A minibinder against a Eubacteriales thioredoxin

The binder covers a patch of thioredoxin made of the tryptophan, first cysteine and proline of the redox active site, a neighbouring helix, and loops bearing valine, methionine and isoleucine side chains. The patch is largely hydrophobic, with an aspartate and a glutamate along one side. The target is a Eubacteriales thioredoxin, and the binder is a helical protein of 78 residues. All structures and changes in binding described here come from a computer model's assessment of predicted interfaces, and none is measured.

Target sequence: MIEEIKNSEEFENEIKSNAIVFADFYATWCMPCKMMSGIIDEIAKEHQEVKFIKIDVDQNTELAIKYNVMSIPTMIIFKNGNTSKTFIGVTDKSEIIAEF

Starting binder sequence: NEEEENRAIEEVSRKYSFNYLKRTAKRLLRKLARKTSNRFRVRFLAKIYRKYSKKPSKRASYYLDLFIKILRKAIAAQ

Modelled complex:
């Protein structure tokens, strides 16, 4: 199950608490984001070593700005609290898994 | 931290008026909108602009300044 992040404090706690975090920046009105959500759900079932979170940019605008999110969907992998890789737009499952 | 953020907010307010930042952000957003066919990107960025352009405040100015940086990067990547 992919955890919905409600605010910046929750986001920072997740980044600090987990060795690998996959963050999906999305909006509810964005169809490419919905396509990506299906792919992310598949990956999450197969990779329980990764913490999957999702961030609604309408509810977390400051967080989107902080991480330089310039379009949606944007996915960011964090490793040990640090940004490791950023994907913009609908991205293949294999391409994402390679960066775990 | 909150202390560093507060200093940054004050620095932006000292350097730039809200109206300058609002006009600059709007101009850059319009420029980007003419260069991209991605309507979800344009809608996303327009919503950010609207959120911080409604009421003048030091915090709104700070986020408009950061947003301008995002817009410049997005335009340069075209």
């Amino acid at each position: 199950m992919i955890e919905e992040i409600k605010n910046s404090e929750e986001f920072e706690n997740e980044i600090k608490s987990n060795a690998i975090v996959f963050a999906d920046f999305y909006a509810t009105w964005c169809m490419p984001c919905k396509m990506m959500s299906g792919i992310i759900d598949e990956i999450a079932k197969e990779h329980q070593e990764v913490k999957f979170i999702k961030i609604d940019v309408d509810q977390n605008t400051e967080l989107a700005i902080k991480y330089n999110v310039m379009s949606i969907p944007t996915m960011i992998i964090f490793k040990n609290g640090n940004t490791s890789k950023t994907f913009i737009g609908v991205t293949d499952k294999s391409e994402i898994i390679a960066e775990f | 931290n909150e202390e560093e953020e507060n200093r940054a907010i004050e620095e932006v307010s000292r350097k730039y008026s809200f109206n300058y930042l609002k006009r600059t952000a709007k101009r850059l957003l319009r420029k980007l909108a003419r260069k991209t066919s991605n309507r979800f990107r344009v809608r996303f960025l327009a919503k950010i602009y609207r959120k911080y352009s409604k009421k003048p405040s030091k915090r709104a100015s700070y986020y408009l300044d950061l947003f301008i940086k995002i817009l410049r990067k997005a335009i340069a990547a075209q």

At the start, the binder's helix 3 places F40 against target W29, C30 and P32, and F44 against W29, V57 and the V69 to I72 loop. Further along, binder K47 and K51 pair with target D58 and E62. Helix 4 covers target I65 and M70. Each variant is made from the incumbent, the best design up to that point, and compared with it.

Next to the starting design, the F40L variant is predicted to bind the target better. The leucine in helix 3 keeps the phenylalanine's contacts with target W29, C30 and P32 and also reaches I72. Elsewhere, binder F44 loses its contact with target W29 and binder K73 eases away from target M70. A smaller, branched side chain may settle into this hydrophobic corner more easily than a flat ring. F40L is carried forward.

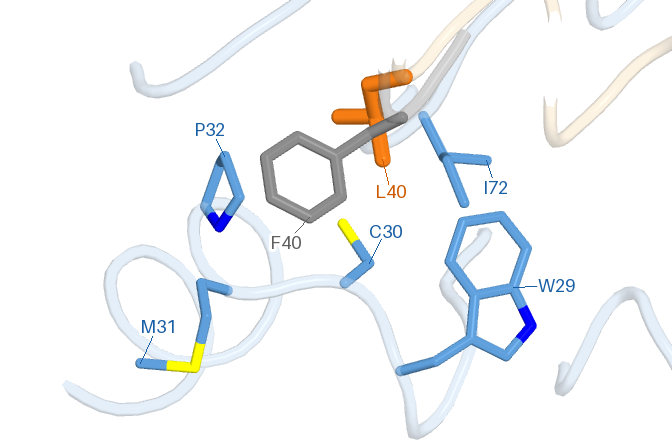
F40L beside target W29, C30, M31, P32 and I72, with the old side chain gray, the new one orange and the target's residues blue. Only one of the repeated predictions is pictured each time, with dashes for its possible hydrogen bonds; the text counts only contacts that most of the models share.

With F44Y, computed affinity improves over the incumbent. The tyrosine in helix 3 lies against target V57, V69, M70, S71 and I72, as the phenylalanine does, and its hydroxyl adds a hydrogen bond to the backbone of V69. Satisfying an exposed loop backbone without giving up packing is a plausible source of the gain. Target K66 also picks up a salt bridge with binder E5 and a contact with binder Y63. The incumbent becomes F40L+F44Y.

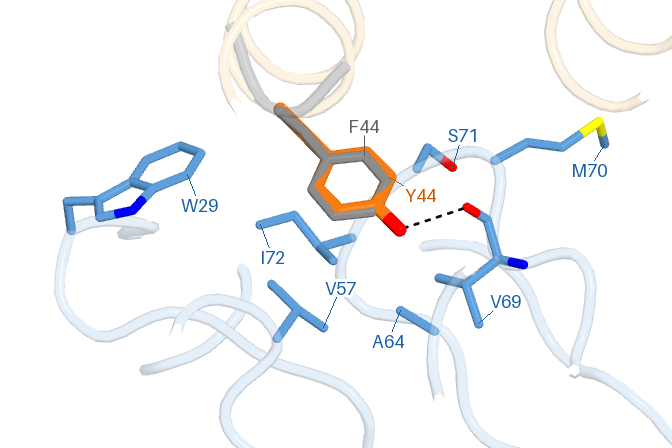
F44Y with target W29, V57, A64, V69, M70, S71 and I72.

I70V is predicted to make the binder much looser than the incumbent. The isoleucine in helix 4 rests on target I65, N68 and M70, whereas the valine variant cannot be placed on the target reliably. Valine is shorter by one carbon, but with no dependable structure the contacts cannot explain so large a drop. The incumbent stays.

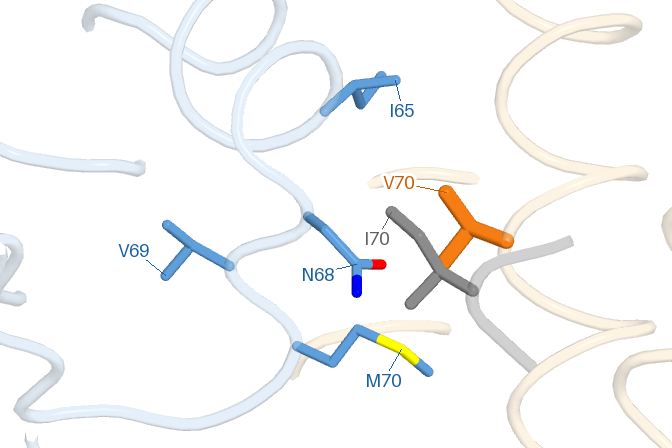
I70V near target I65, N68, V69 and M70.

Following E5Q+R43K+L66I, modelled affinity falls sharply from the incumbent's level. Neutral glutamine at position 5, in helix 1, loses the salt bridge to target K66. Binder K43 still leans on target W29, and binder I66 still meets target I65. Unchanged residues suffer too: binder L40 leaves target I72, I48 leaves I65, and Y63 leaves K66. Conservative mutations can apparently disturb the wider fit, though no single one can be blamed here. The set is dropped.

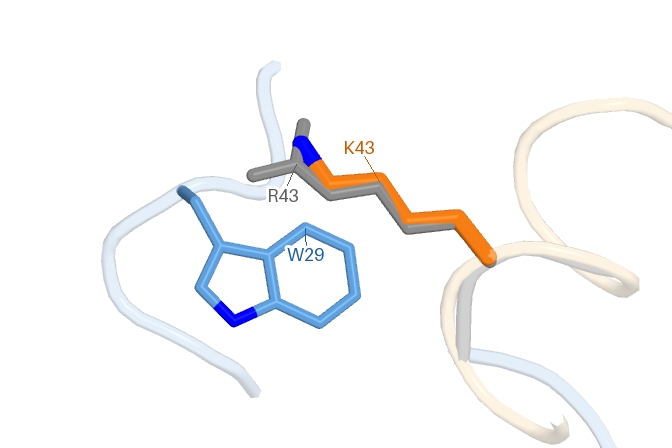
R43K beside target W29.

Next to the incumbent, the R41E+Y44F+Y63L variant is expected to bind far worse. Binder E41 still touches target S71 despite the reversed charge. Binder F44 cannot make the hydrogen bond to target V69, and it trades S71 and I72 for W29. In helix 4, L63 keeps target E62 and I65 but loses K66, which now lies close to the like charge of binder R59. Binder L40 also loses target C30 and I72. A new hydrogen bond from binder Y52 to the backbone of target E62 does not appear to compensate, and the variant is set aside.

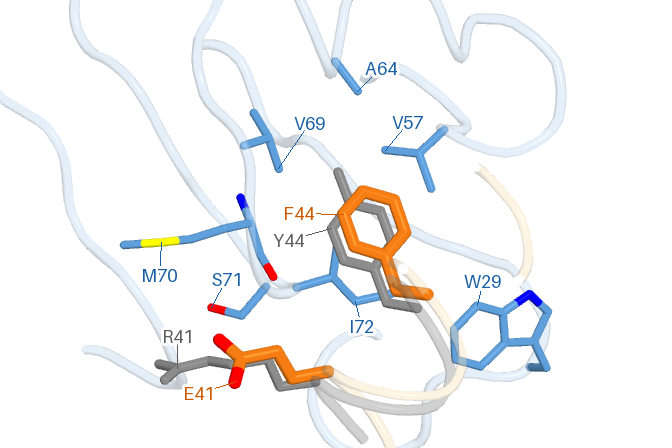
Y44F and R41E with target W29, V57, A64, V69, M70, S71 and I72.

With E5Q+R43K+Y44F, predicted affinity is greatly diminished versus the incumbent. Target K66 loses both its salt bridge to binder position 5 and its contact with binder Y63, while binder K43 stays on target W29. Binder F44 retains the tyrosine's packing and adds W29, but lacks the backbone hydrogen bond. This fits the earlier gain from tyrosine, although E5Q and R43K also appear in another much weaker variant and may share the responsibility. None is kept.

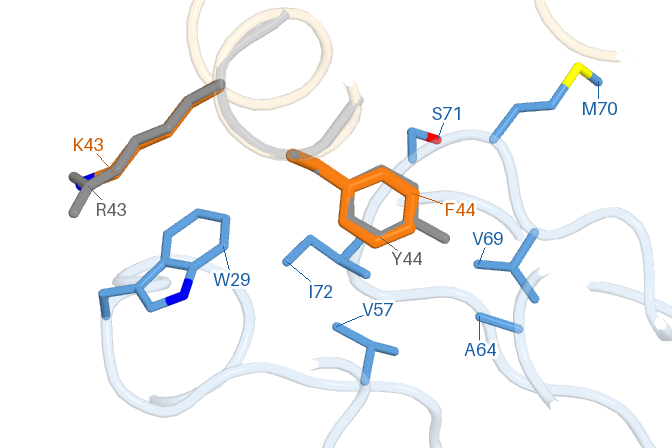
Y44F and R43K with target W29, V57, A64, V69, M70, S71 and I72.

L40K+L66Q+I70T is predicted to give a far looser binder than the incumbent. Three hydrophobic side chains become charged or polar, and the binder shifts on the target. Binder K40 holds only target W29, while binder Q66 and T70 touch only M70, both having left target I65. Binder R41 and Y44 gain contact with target W29, and K47 with T61, but E5, R41 and R43 lose their former partners. Polar groups probably make poor cover for these nonpolar surfaces. The incumbent is unchanged.

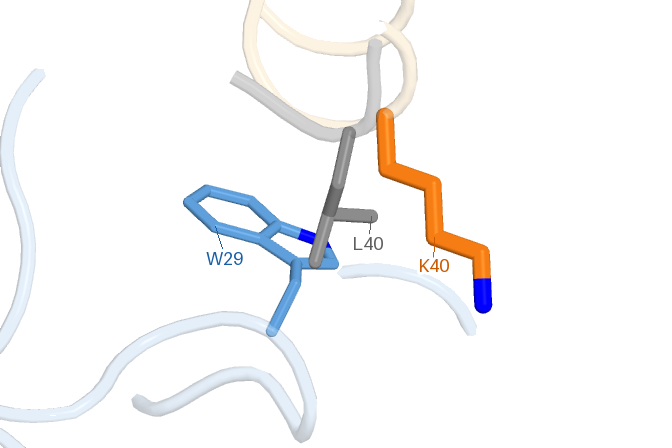
L40K beside target W29, with the old binder laid onto the new pose.

Following K73R, computed affinity stays at about the incumbent's level. The lysine, near the end of helix 4, only grazes target M70, and the arginine rests against target N68 instead. Exchanging one long, positive side chain for another at the rim seems to matter little, and the lysine stays.

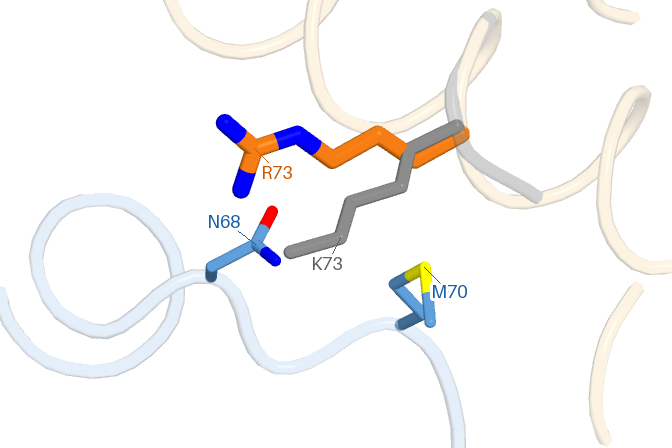
K73R with target N68 and M70.

Next to the incumbent, the K51Y+R59K+I70T variant is predicted to bind far worse. In the incumbent, binder K51 lies against target T61 and hydrogen-bonds to it, binder R59 forms a salt bridge with target E62, and binder I70 covers target I65, N68 and M70. The variant has no trustworthy bound structure, so which of these interactions matters most is unresolved. It is discarded.

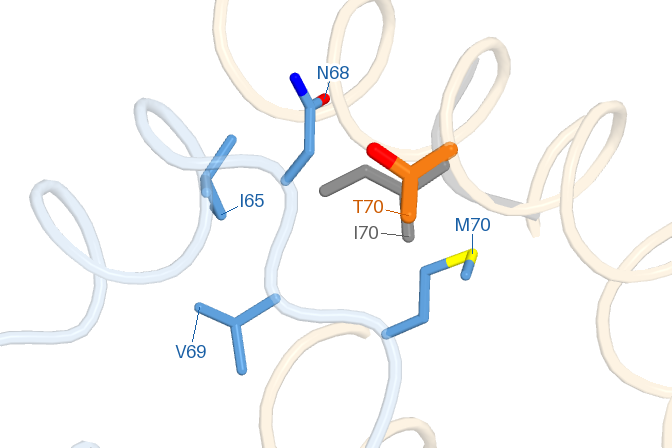
I70T near target I65, N68, V69 and M70, with the variant laid onto the earlier design's pose.

With D65Y+I70V+K73D, all in helix 4, modelled affinity improves over the incumbent. Binder position 65 has no lasting contact with the target as either aspartate or tyrosine. Binder V70 keeps the isoleucine's contacts with target I65, N68 and M70, binder D73 hydrogen-bonds to target N68, and binder A74 comes to rest on M70. Shorter side chains may let this end of the helix sit closer, and a carboxylate is a good acceptor for an asparagine amide, but no one mutation can be credited. Since I70V alone is predicted to be very damaging, its effect seems to depend on the accompanying changes. All three join the incumbent.

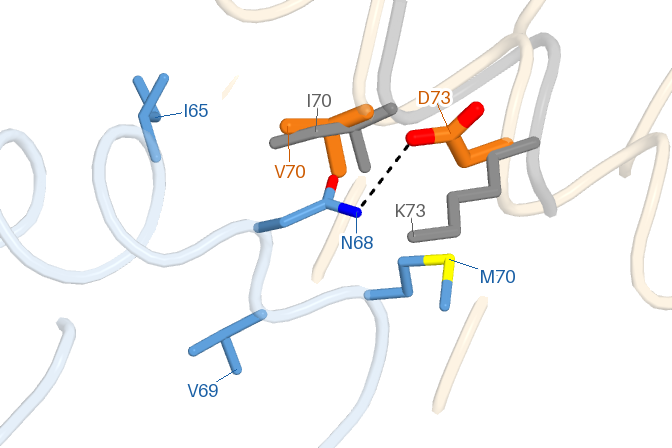
I70V and K73D with target I65, N68, V69 and M70.

Y44W is expected to make the binder much looser than the incumbent. The tryptophan touches target W29, V57, V69 and M70, but gives up S71, I72 and the hydrogen bond to the V69 backbone. Binder L40 loses target C30, P32 and I72, although binder R41 gains a hydrogen bond to the backbone of target M70. The larger ring probably pushes this end of helix 3 away from the active site. Tyrosine stays.

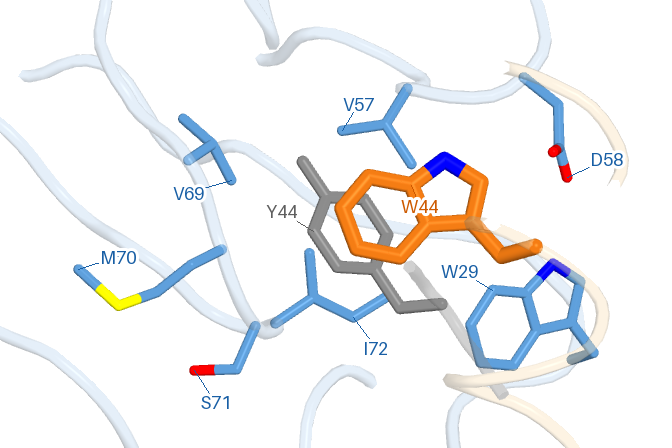
Y44W with target W29, V57, D58, V69, M70, S71 and I72.

Following L40K+R41L+F67I, predicted affinity drops steeply relative to the incumbent. The mutations replace binder L40 in its hydrophobic corner, R41 against target S71, and F67, which only brushes target I65. No convincing binding mode emerges. Both variants with lysine at position 40 fare badly, which suggests that a charge is unwelcome there, though neither tests it alone. The set is dropped.

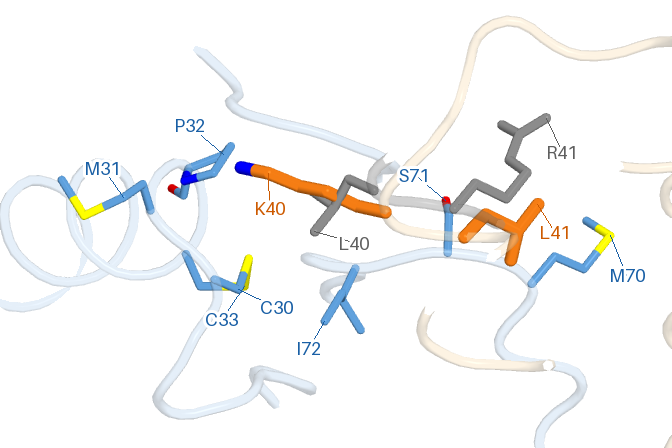
L40K and R41L near target C30, M31, P32, C33, M70, S71 and I72, with the variant laid onto the earlier design's pose.

Next to the incumbent, the I48L variant is computed to bind far worse. The isoleucine in helix 3 sits against target T61 and I65, while the leucine variant finds no dependable position on the target. The two side chains have the same size but branch at different carbons, so shape may be what counts here, although there are no new contacts to confirm it. Isoleucine is kept.

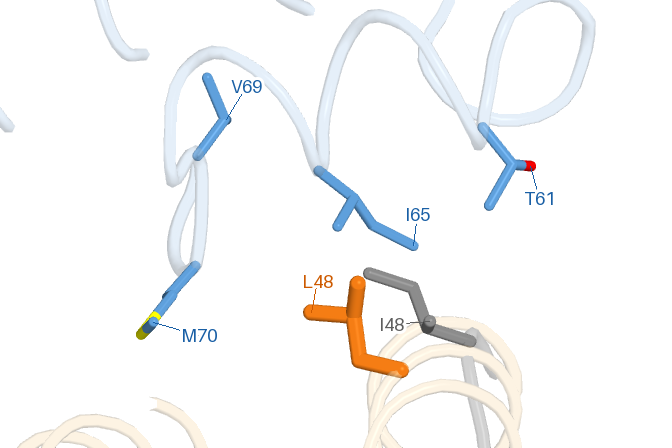
I48L near target T61, I65, V69 and M70.

With K47R, predicted affinity is about the same as the incumbent's. Like the lysine, the arginine in helix 3 lies along target W29 and forms a salt bridge with target D58. Both offer a long carbon stem for the ring and a positive tip for the carboxylate, which probably makes them interchangeable. The incumbent keeps its lysine.

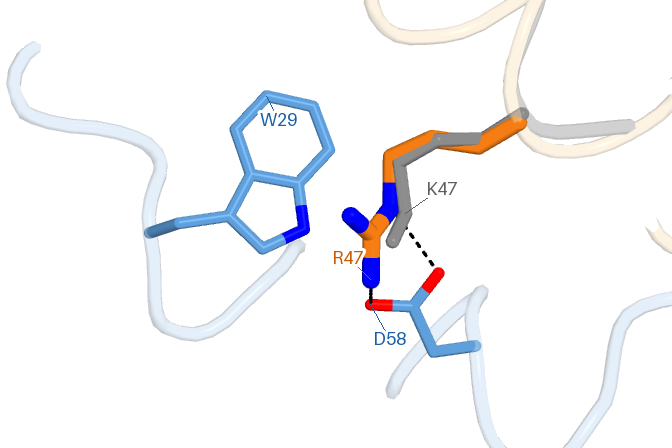
K47R with target W29 and D58.

L45I is predicted to leave the binder much looser than the incumbent. The isoleucine makes fuller contact with target M70 than the leucine, which hardly reaches it, and binder Y52 gains a hydrogen bond to target E62. However, binder L40 loses target C30 and I72, and binder Y44 loses I72. Branching close to the backbone may nudge helix 3 out of place, so that a local gain costs more valuable packing nearby. Leucine stays.

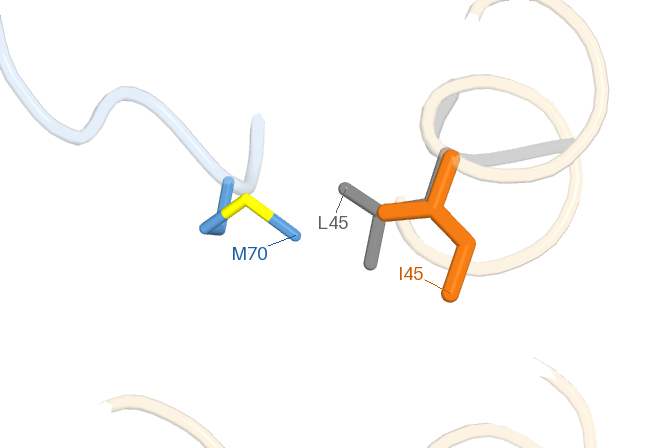
L45I beside target M70.

Following R43M+L45W+K47A, modelled affinity decreases greatly from that of the incumbent. Binder R43 and K47 both lie on target W29 in the incumbent, with K47 also pairing with D58, and binder L45 sits at the edge of target M70. The variant yields no reliable complex. Alanine cannot form the salt bridge and tryptophan may crowd M70, but these effects cannot be separated. None is carried forward.

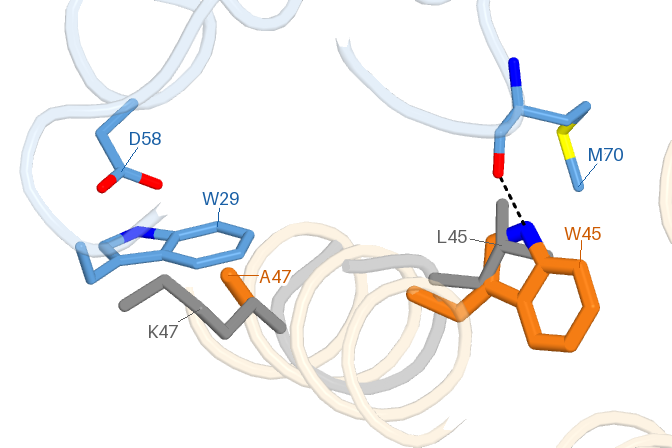
L45W and K47A near target W29, D58 and M70.

Next to the incumbent, the K51H variant is predicted to bind far worse. The lysine in helix 3 rests on target T61 and hydrogen-bonds to it, whereas the histidine makes no persistent contact. The salt bridge from binder K47 to target D58 also disappears, as does the contact between binder V70 and target I65. Histidine is shorter, stiffer and mostly neutral, and probably cannot reach as lysine does. Lysine is kept.

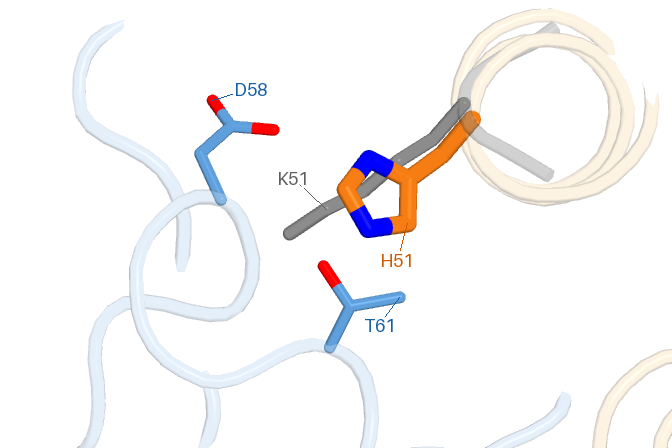
K51H with target D58 and T61.

The best design overall is F40L+F44Y+D65Y+I70V+K73D. It is predicted to bind far better than the starting design, and its interface is modelled with confidence.

Final binder sequence: NEEEENRAIEEVSRKYSFNYLKRTAKRLLRKLARKTSNRLRVRYLAKIYRKYSKKPSKRASYYLYLFIKVLRDAIAAQ

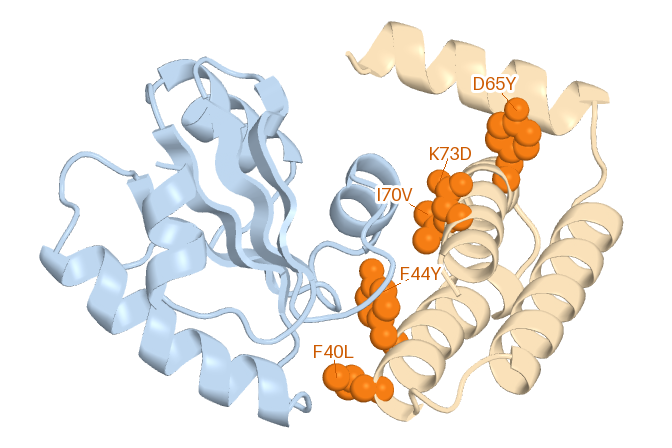
The whole final complex, with the target pale blue, the binder pale orange and the side chains that differ from the start as orange spheres.

On this target, the predictions favor an interface built on binder helix 3. Position 40 does best with leucine, a compact hydrophobic side chain that spans target W29, C30, P32 and I72. Position 44 does best with tyrosine, which covers the target's V69 to I72 loop and hydrogen-bonds to its backbone. Leucine at 45 and isoleucine at 48 are each preferred over their isomer. Long, positive side chains suit the polar side of the patch: lysine or arginine at binder position 47 for target W29 and D58, and lysine at 51 for target T61.

On helix 4, the predictions favor nonpolar cover for target I65 and M70, supplied by binder Y63, L66, V70 and A74, with R59 pairing with target E62 and D73 bonding to target N68. Valine at binder position 70 is supported only together with D65Y and K73D. The predictions argue against tryptophan at 44, histidine at 51 and, less certainly, charged or polar residues at binder positions 40, 66 and 70. They also argue against changes that pull binder L40 and Y44 away from target I72, even when a new contact appears elsewhere.